User: This site on a BON domain-containing protein from Alphaproteobacteria mixes aromatic side chains with acidic and basic ones. How can a minibinder cover the greasy parts while giving the charges suitable partners?

Target: MTLSARVDSYAEKHAAETAVRRVKGVKAVADEIEVRLPFETKRSDGEIAAAAIERLSWNVSVPKDSVKVTVANGWVTLTGVVDWWFQKEAAEQDIRPLHGVIGVSNQATIKPRVDTASLSDDITHALHRSWFFDPEAVHVRADGGKVVLSGTVHSSHERQIAAETAWSAPGAIDVENDIAVI

Starting binder: SNNISNRERITMLQLYFMEDLAEDRFERGKISEEEYEDELQQIEDMAENEAKKYSEEELEELEEFMKEFLSQ

Folding the sequences together gives this model.
Amino acid sequence: MTLSARVDSYAEKHAAETAVRRVKGVKAVADEIEVRLPFETKRSDGEIAAAAIERLSWNVSVPKDSVKVTVANGWVTLTGVVDWWFQKEAAEQDIRPLHGVIGVSNQATIKPRVDTASLSDDITHALHRSWFFDPEAVHVRADGGKVVLSGTVHSSHERQIAAETAWSAPGAIDVENDIAVI
Amino acid sequence: SNNISNRERITMLQLYFMEDLAEDRFERGKISEEEYEDELQQIEDMAENEAKKYSEEELEELEEFMKEFLSQ
């Protein structure tokens, strides 16, 4: 059976895929369900853009005028510059559930800091001071605002502490977490 | 089970770690007392703004998550 019947929303597509999987197992759920907006609830790209702009204006975690919205065929592209990674994620979370949105391309960037020379030292010292990371087991390297974490820890909890500390350091614009859990 | 996503938990962790990093940099003499107080005020403003997104029940769930995470 092909799941070619029209569905009204993304939630209905997920429900249909789940029902098929239950009946036929998980061998061959074809992603042939196309997200189709109901014609009674269909929104133009202009209406989606207006809703997105309004929604972002109410989110205090997104700096005023920092994120621009463009919409094409239900796909929303976010651009602009924010100060912190969580603000980038907040903007996307505001837009993704809006009616008519098929997908989100989040191209917002995190503002580079002029002085990133101490970034790796700041992250390393904070991990040692507050979380007692073994300085011989975890290594922090920074190139401009890009942070690379490497080495080993004993738990996913420790791995997450390292990542979130790095993301929280002034000047961090990207974090690559290569830490292994042993 | 409630409406708090993993992303929202990560946001609270990052706000906490921003404060921790600011304190560490201040204690090491990397920033002045005035710069430290300004950073703390900015972080507090962001946390207050983020909290506006949540019901009282969701805030209690986030607080419990933070307590459990930090106690490990």

Model: The starting design lays its first helix across the site, with its second and third helices adding contacts at the edges. All structures and binding effects here are computed, not measured.

User: Every mutation is in the binder and is compared with the running best, initially the starting design. What does Arg28→Asn do?

Model: Arg28, in the first helix, forms salt bridges with target Asp121 and Asp122 and rests against His125. The modelled interaction gets much weaker, so Arg stays. Asn hydrogen-bonds to His125, but being short and neutral it loses the salt bridges, the likely cause.

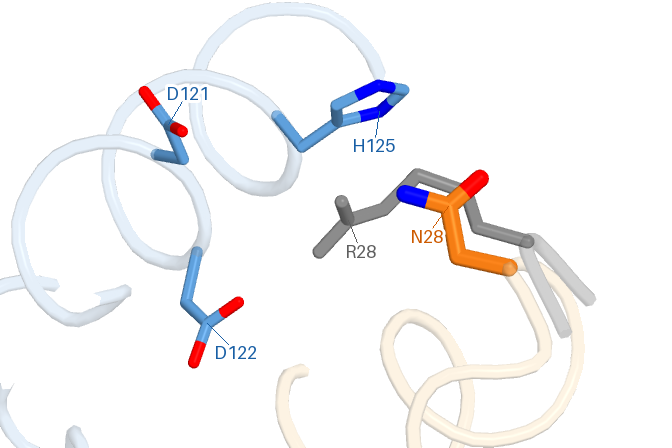
Arg28→Asn near target Asp121, Asp122 and His125, with the old side chain gray, the new one orange and target residues blue. Each close-up shows one of several predicted models, with close polar atoms joined by dashes; the text counts only contacts that most of the models share.

User: What about Phe17→Leu?

Model: Phe17, in the first helix, touches target Trp131, Ile161, Glu164 and Thr165. The calculation favors this variant, which becomes the running best. Leu keeps only Glu164, and binder Asp20 and Leu70 lose contacts too. Perhaps a smaller side chain lets the helix settle more comfortably, but the contacts alone don't explain the gain.

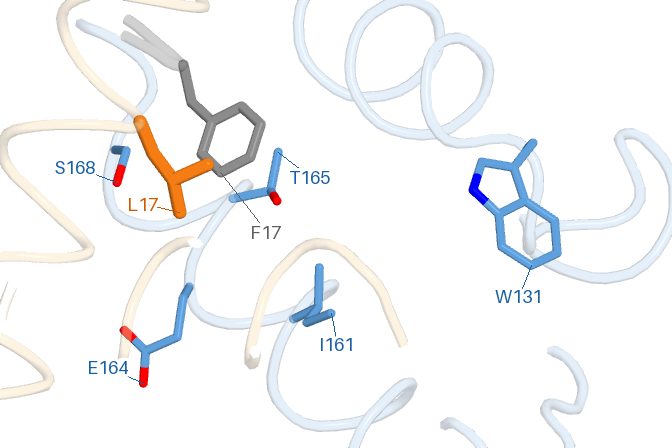
Phe17→Leu with target Trp131, Ile161, Glu164 and Thr165.

User: And Asn49→Lys?

Model: Asn49, in the second helix, lies against target Val60. The mutation is predicted to be tolerated without benefit and is not kept. Lys touches the same valine, and its charge finds no partner.

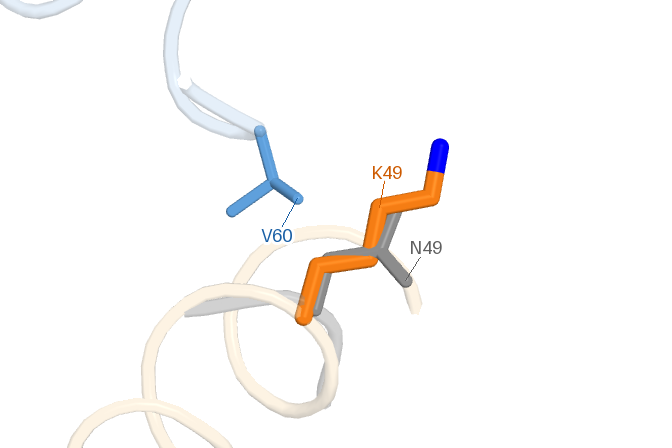
Asn49→Lys beside target Val60.

User: How does Arg25→Tyr with Phe69→Tyr fare?

Model: Arg25, in the first helix, pairs with target Asp122 and touches Pro170. Phe69, in the third, contacts target His157 and Ile161. The pair is predicted to be severely damaging and is dropped. No reliable binding arrangement emerges. Losing a salt bridge or burying a hydroxyl could each be responsible.

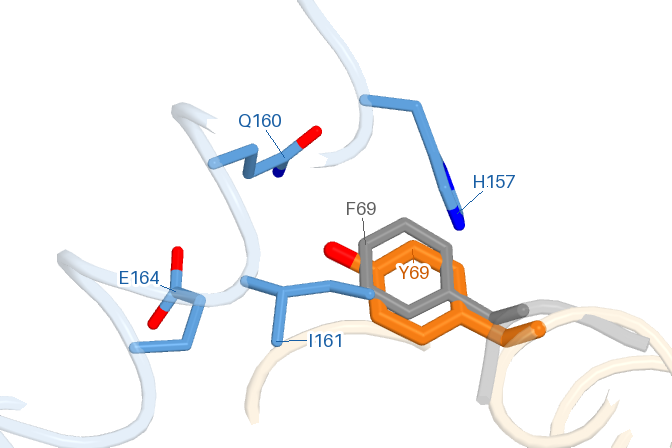
Phe69→Tyr near target His157 and Ile161, with the variant overlaid on the earlier design's pose.

User: What happens with Gln14→His and Leu21→Ile?

Model: Both are in the first helix. Gln14 hydrogen-bonds to target Glu164 and Ser168, while Leu21 covers target Ala126, Ser168 and Ala169. The modelled interaction is essentially unchanged, so neither is kept. The binder repositions, Ile retains Leu's partners, and His trades the Glu164 hydrogen bond for packing that includes target Phe86 and Trp167. Gains and losses may cancel.

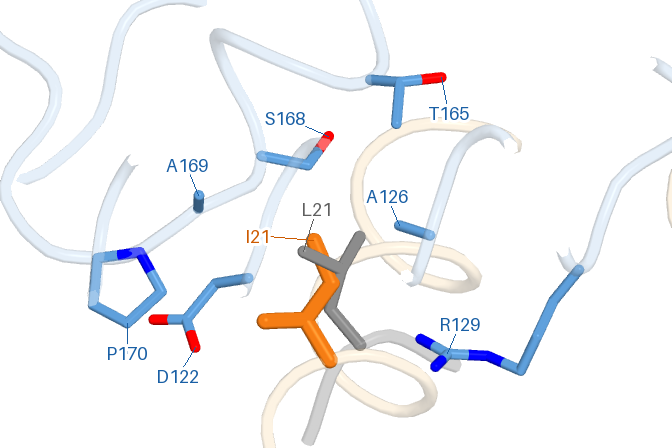
Leu21→Ile among target Ala126, Ser168 and Ala169.

User: And Gln14→Asn with Tyr54→Phe?

Model: Gln14 has those same hydrogen bonds, and Tyr54, in a loop, has no lasting contact with the target. The modelled interaction gets stronger, and both enter the running best. Asn keeps the bonds, adds a side-chain hydrogen bond to target Ser168 and touches Phe86, while Phe54 stays off the interface. The shorter amide plausibly fits better, though this variant cannot separate the mutations.

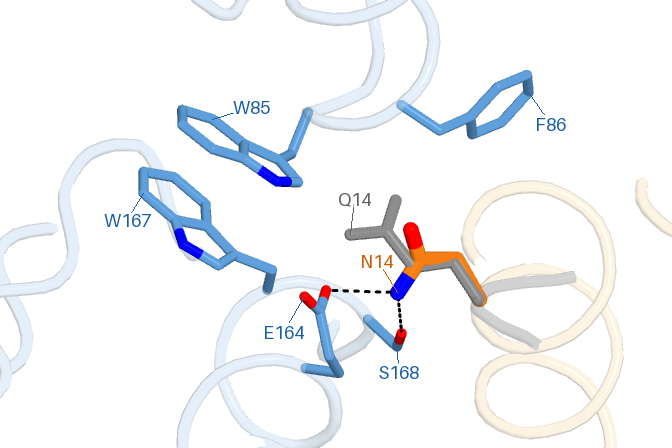
Gln14→Asn with target Phe86, Glu164 and Ser168.

User: What does Asn49→Lys do in this background?

Model: Asn49 now only grazes target Val60. The calculation is indifferent to the change, and Asn stays. Lys leans on the valine more fully, which apparently adds little.

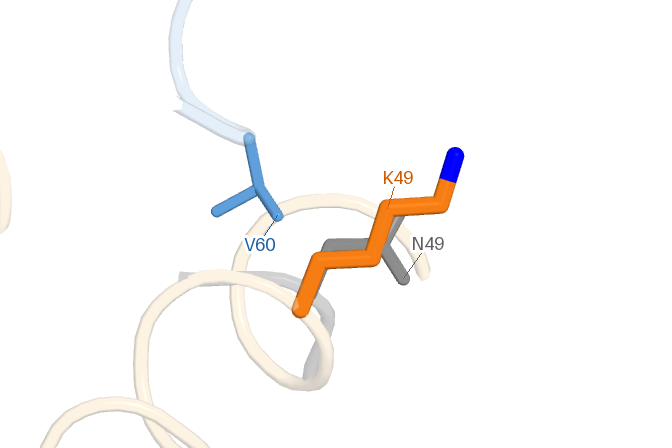
Asn49→Lys next to target Val60.

User: What about Asp20→Glu with Met66→Leu?

Model: Asp20, in the first helix, makes a salt bridge and a backbone hydrogen bond with target Arg129. Met66, in the third, has no consistent target partner. The pair is predicted to be advantageous and joins the running best. Glu preserves both links, and binder Glu23 and Glu27 now also pair with Arg129. The longer acid may help carboxylates gather around that arginine, though Leu66 could contribute from within the binder.

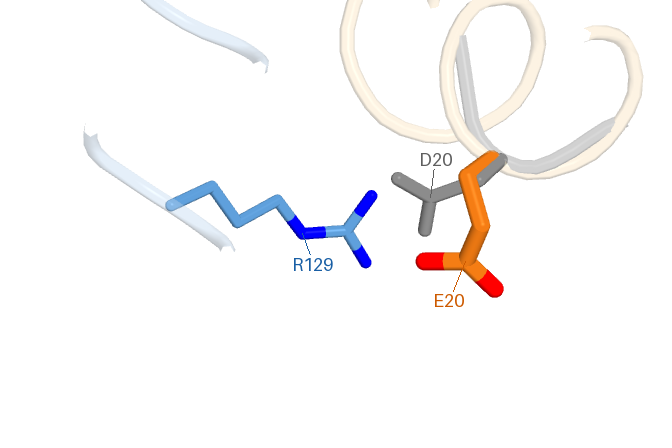
Asp20→Glu beside target Arg129.

User: How about Glu50→Gln with Phe69→Leu?

Model: Glu50, in the second helix, hydrogen-bonds to target Ser61. Phe69 lies against target His157, Gln160 and Ile161, with a backbone hydrogen bond to His157. The calculation strongly disfavors this variant, and it is discarded. Gln still bonds to Ser61, but neighboring binder Asn49 and Lys53 lose their hydrogen bonds to that target loop. Leu loses Gln160 and the His157 bond. Either edge of the interface may be loosening.

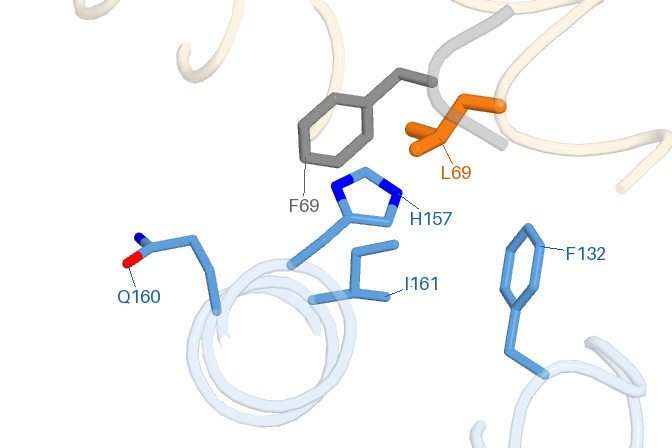
Phe69→Leu with target His157, Gln160 and Ile161.

User: And Asn14→His with Leu21→Phe?

Model: Asn14 hydrogen-bonds to target Glu164 and Ser168, and Leu21 sits over target Ala126, Ser168 and Ala169. The modelled interaction gets weaker, so neither is retained. His keeps the Glu164 bond but loses those to Ser168. Phe spreads onto target Asp122, Ile123, Thr165 and Pro170. The lost bonds or crowding by the ring may outweigh that broader contact.

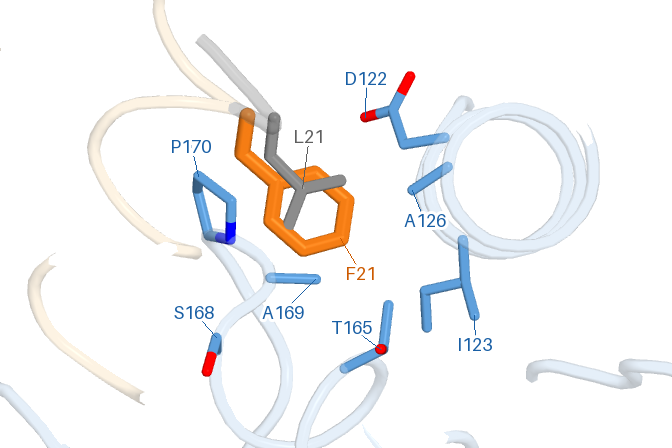
Leu21→Phe among target Asp122, Ile123, Ala126, Thr165, Ser168, Ala169 and Pro170.

User: What comes of Lys30→Arg with Phe69→Trp?

Model: Lys30, in a loop, just brushes target Asp122, and Phe69 covers target His157, Gln160 and Ile161. The pair is predicted to be tolerated with no gain, leaving the running best as it is. Trp reproduces Phe's contacts, suggesting room for a larger ring. Arg pairs with target Asp121 and Asp122, but exposed salt bridges can be worth little.

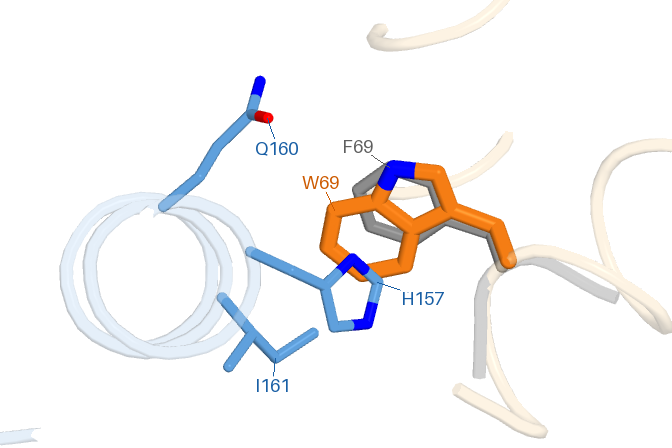
Phe69→Trp against target His157, Gln160 and Ile161.

User: What about Leu15→Phe with Met18→Glu?

Model: In the first helix, both contact target Phe86, and Met18 also reaches Trp84 and Ser168. This variant is heavily disfavored by the calculation and is set aside. The binder has no dependable placement. Burying a carboxylate against aromatic rings is probably costly, although the bulkier Phe15 might also clash.

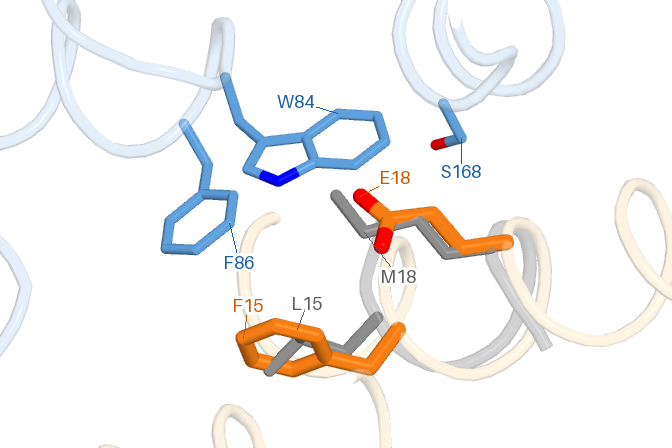
Met18→Glu and Leu15→Phe near target Trp84, Phe86 and Ser168, with the variant overlaid on the earlier design's pose.

User: And Leu13→Arg with Glu50→Asn?

Model: Leu13, in the first helix, rests against target Glu164, and Glu50 bonds to target Ser61. The modelled interaction weakens sharply, so both are dropped. Arg gains a salt bridge with Glu164, and Asn still bonds to Ser61. However, binder Ile10 leaves Glu164 and Asn14 loses its backbone bond to target Ser168. Disturbance along the first helix or the missing charge at position 50 could explain the result.

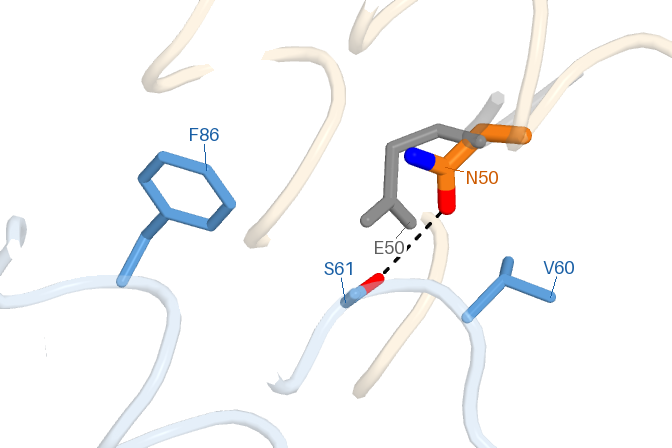
Glu50→Asn near target Val60 and Ser61.

User: How does Thr11→Val with Glu50→Asp fare?

Model: Thr11, in the first helix, touches target Phe86, while Glu50 both touches and bonds to target Ser61. The prediction is for major damage, and neither is kept. Val retains Phe86 and Asp retains the hydrogen bond, but the binder moves, and its Asn49 and Lys53 lose their links to target Val60. Glu's reach may matter as well as its charge, though Val11 could share the blame.

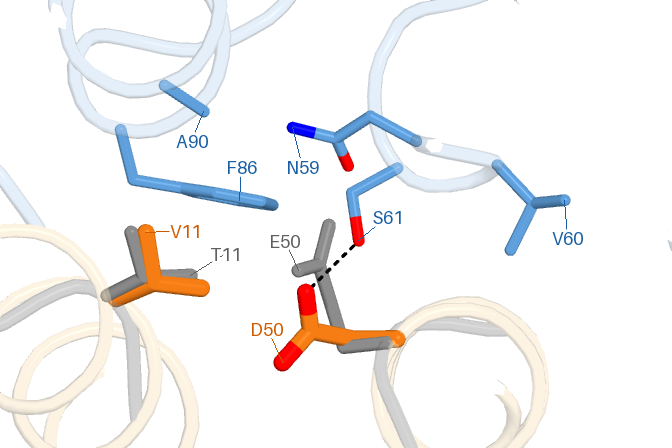
Glu50→Asp and Thr11→Val near target Val60, Ser61 and Phe86, with the old binder overlaid on the new pose.

User: What does Asn14→Gln do?

Model: Asn14 bonds to target Glu164 and, through both side chain and backbone, to Ser168. The calculation disfavors this reversal, so Asn stays. Gln loses the side-chain bond to Ser168, and the binder sits differently. This isolated change supports the idea that the shorter amide suits the spacing here.

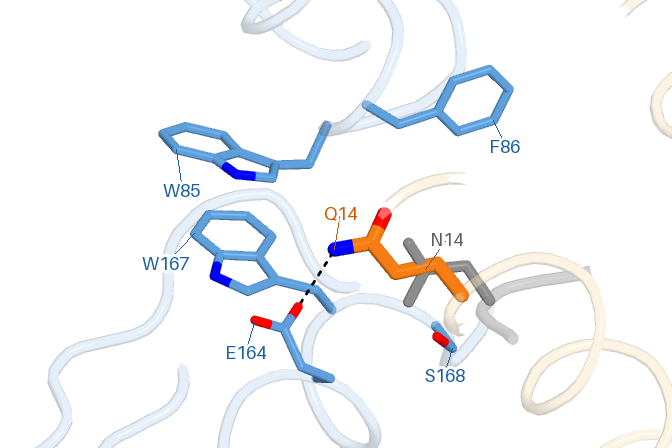
Asn14→Gln with target Glu164 and Ser168.

User: And Leu15→Asn with Lys30→Arg?

Model: Leu15 lies against target Phe86, and Lys30 skims target Asp122. The modelled interaction becomes far weaker, and the pair is dropped. Arg forms a salt bridge with Asp122, but Asn falls away from the target and binder Thr11 also loses Phe86. Since Arg30 was tolerated in another pairing, uncovering Phe86 is the likelier cause.

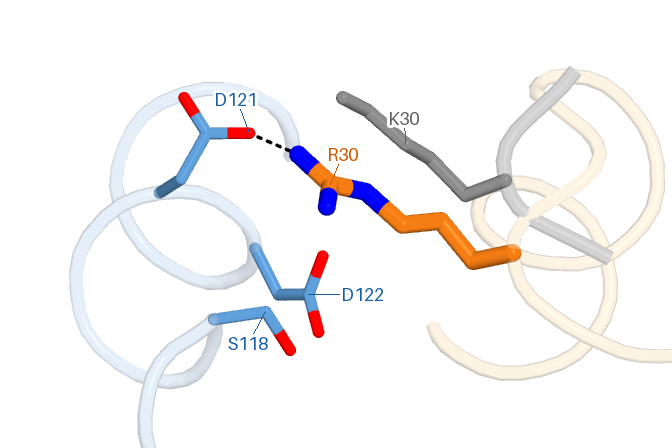
Lys30→Arg near target Asp121 and Asp122.

User: What about Arg25→Met with Arg28→Lys?

Model: Both arginines pair with target Asp122, and Arg28 also touches His125. The calculation disfavors this variant by a wide margin, so both stay. It gives no trustworthy bound structure. Met removes a charge, and Lys lacks arginine's broad hydrogen-bonding group, so either could loosen the hold on Asp122.

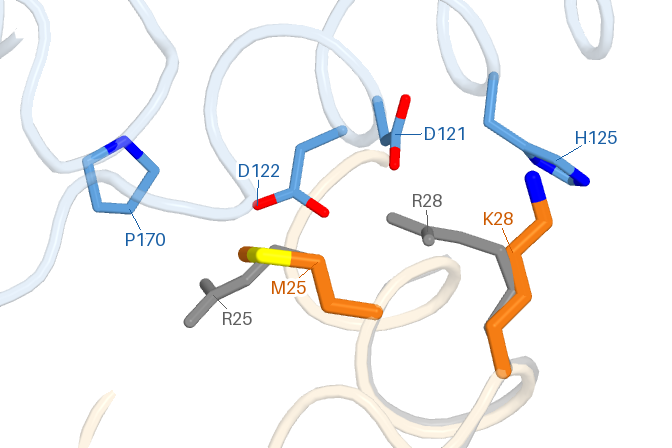
Arg25→Met and Arg28→Lys near target Asp122 and His125, with the variant overlaid on the earlier design's pose.

User: And Asp24→His?

Model: Asp24, in the first helix, lies against target Arg129. The mutation is predicted to be highly damaging and is not kept. His contacts target His125 instead, and the binder is displaced, with its Arg7 and Leu13 losing contacts farther along the helix. A small acid probably suits the space beside Arg129 better than a mostly neutral ring.

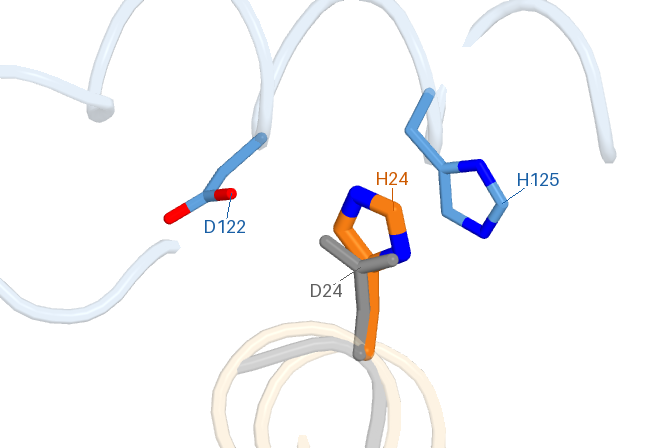
Asp24→His near target Asp122 and His125, with the old binder overlaid on the new pose.

User: Which design is best overall?

Model: The one carrying Gln14→Asn, Phe17→Leu, Asp20→Glu, Tyr54→Phe and Met66→Leu. Its interface is confidently modelled, and its predicted interaction is much stronger than the starting design's.

Final binder: SNNISNRERITMLNLYLMEELAEDRFERGKISEEEYEDELQQIEDMAENEAKKFSEEELEELEEFLKEFLSQ

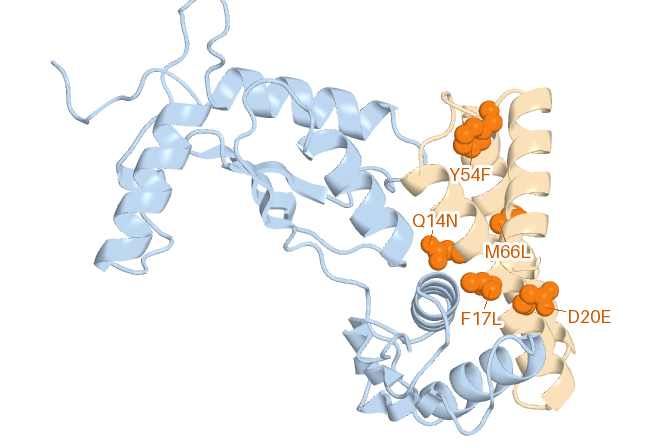
The final complex, with the target pale blue, the binder pale orange and side chains that differ from the start as orange spheres.

User: So what does this target want from a binder?

Model: The predictions favor a first helix whose chemistry changes along its length. Binder Leu15 and Met18 provide nonpolar cover for the target's Trp84 and Phe86 patch. Asn14 bridges target Glu164 and Ser168, Leu is preferred to Phe at 17, and an aliphatic residue suits 21. Acids at binder positions 20, 23, 24 and 27 surround target Arg129, while Arg25 and Arg28 hold target Asp122. At the edges, the favored choices are binder Glu50 against target Ser61 and Phe or Trp at 69 against target His157 and Ile161, though the evidence for these and for positions 15, 18, 21 and 25 comes from paired mutations.

The calculations argue against polar replacements facing the aromatic patch, removing the arginines' charge, putting His at 24 or lengthening the amide at 14. Extra contacts from binder positions 30 and 49 bring no predicted gain, so preserving the fit of the first helix appears to matter more than adding contacts.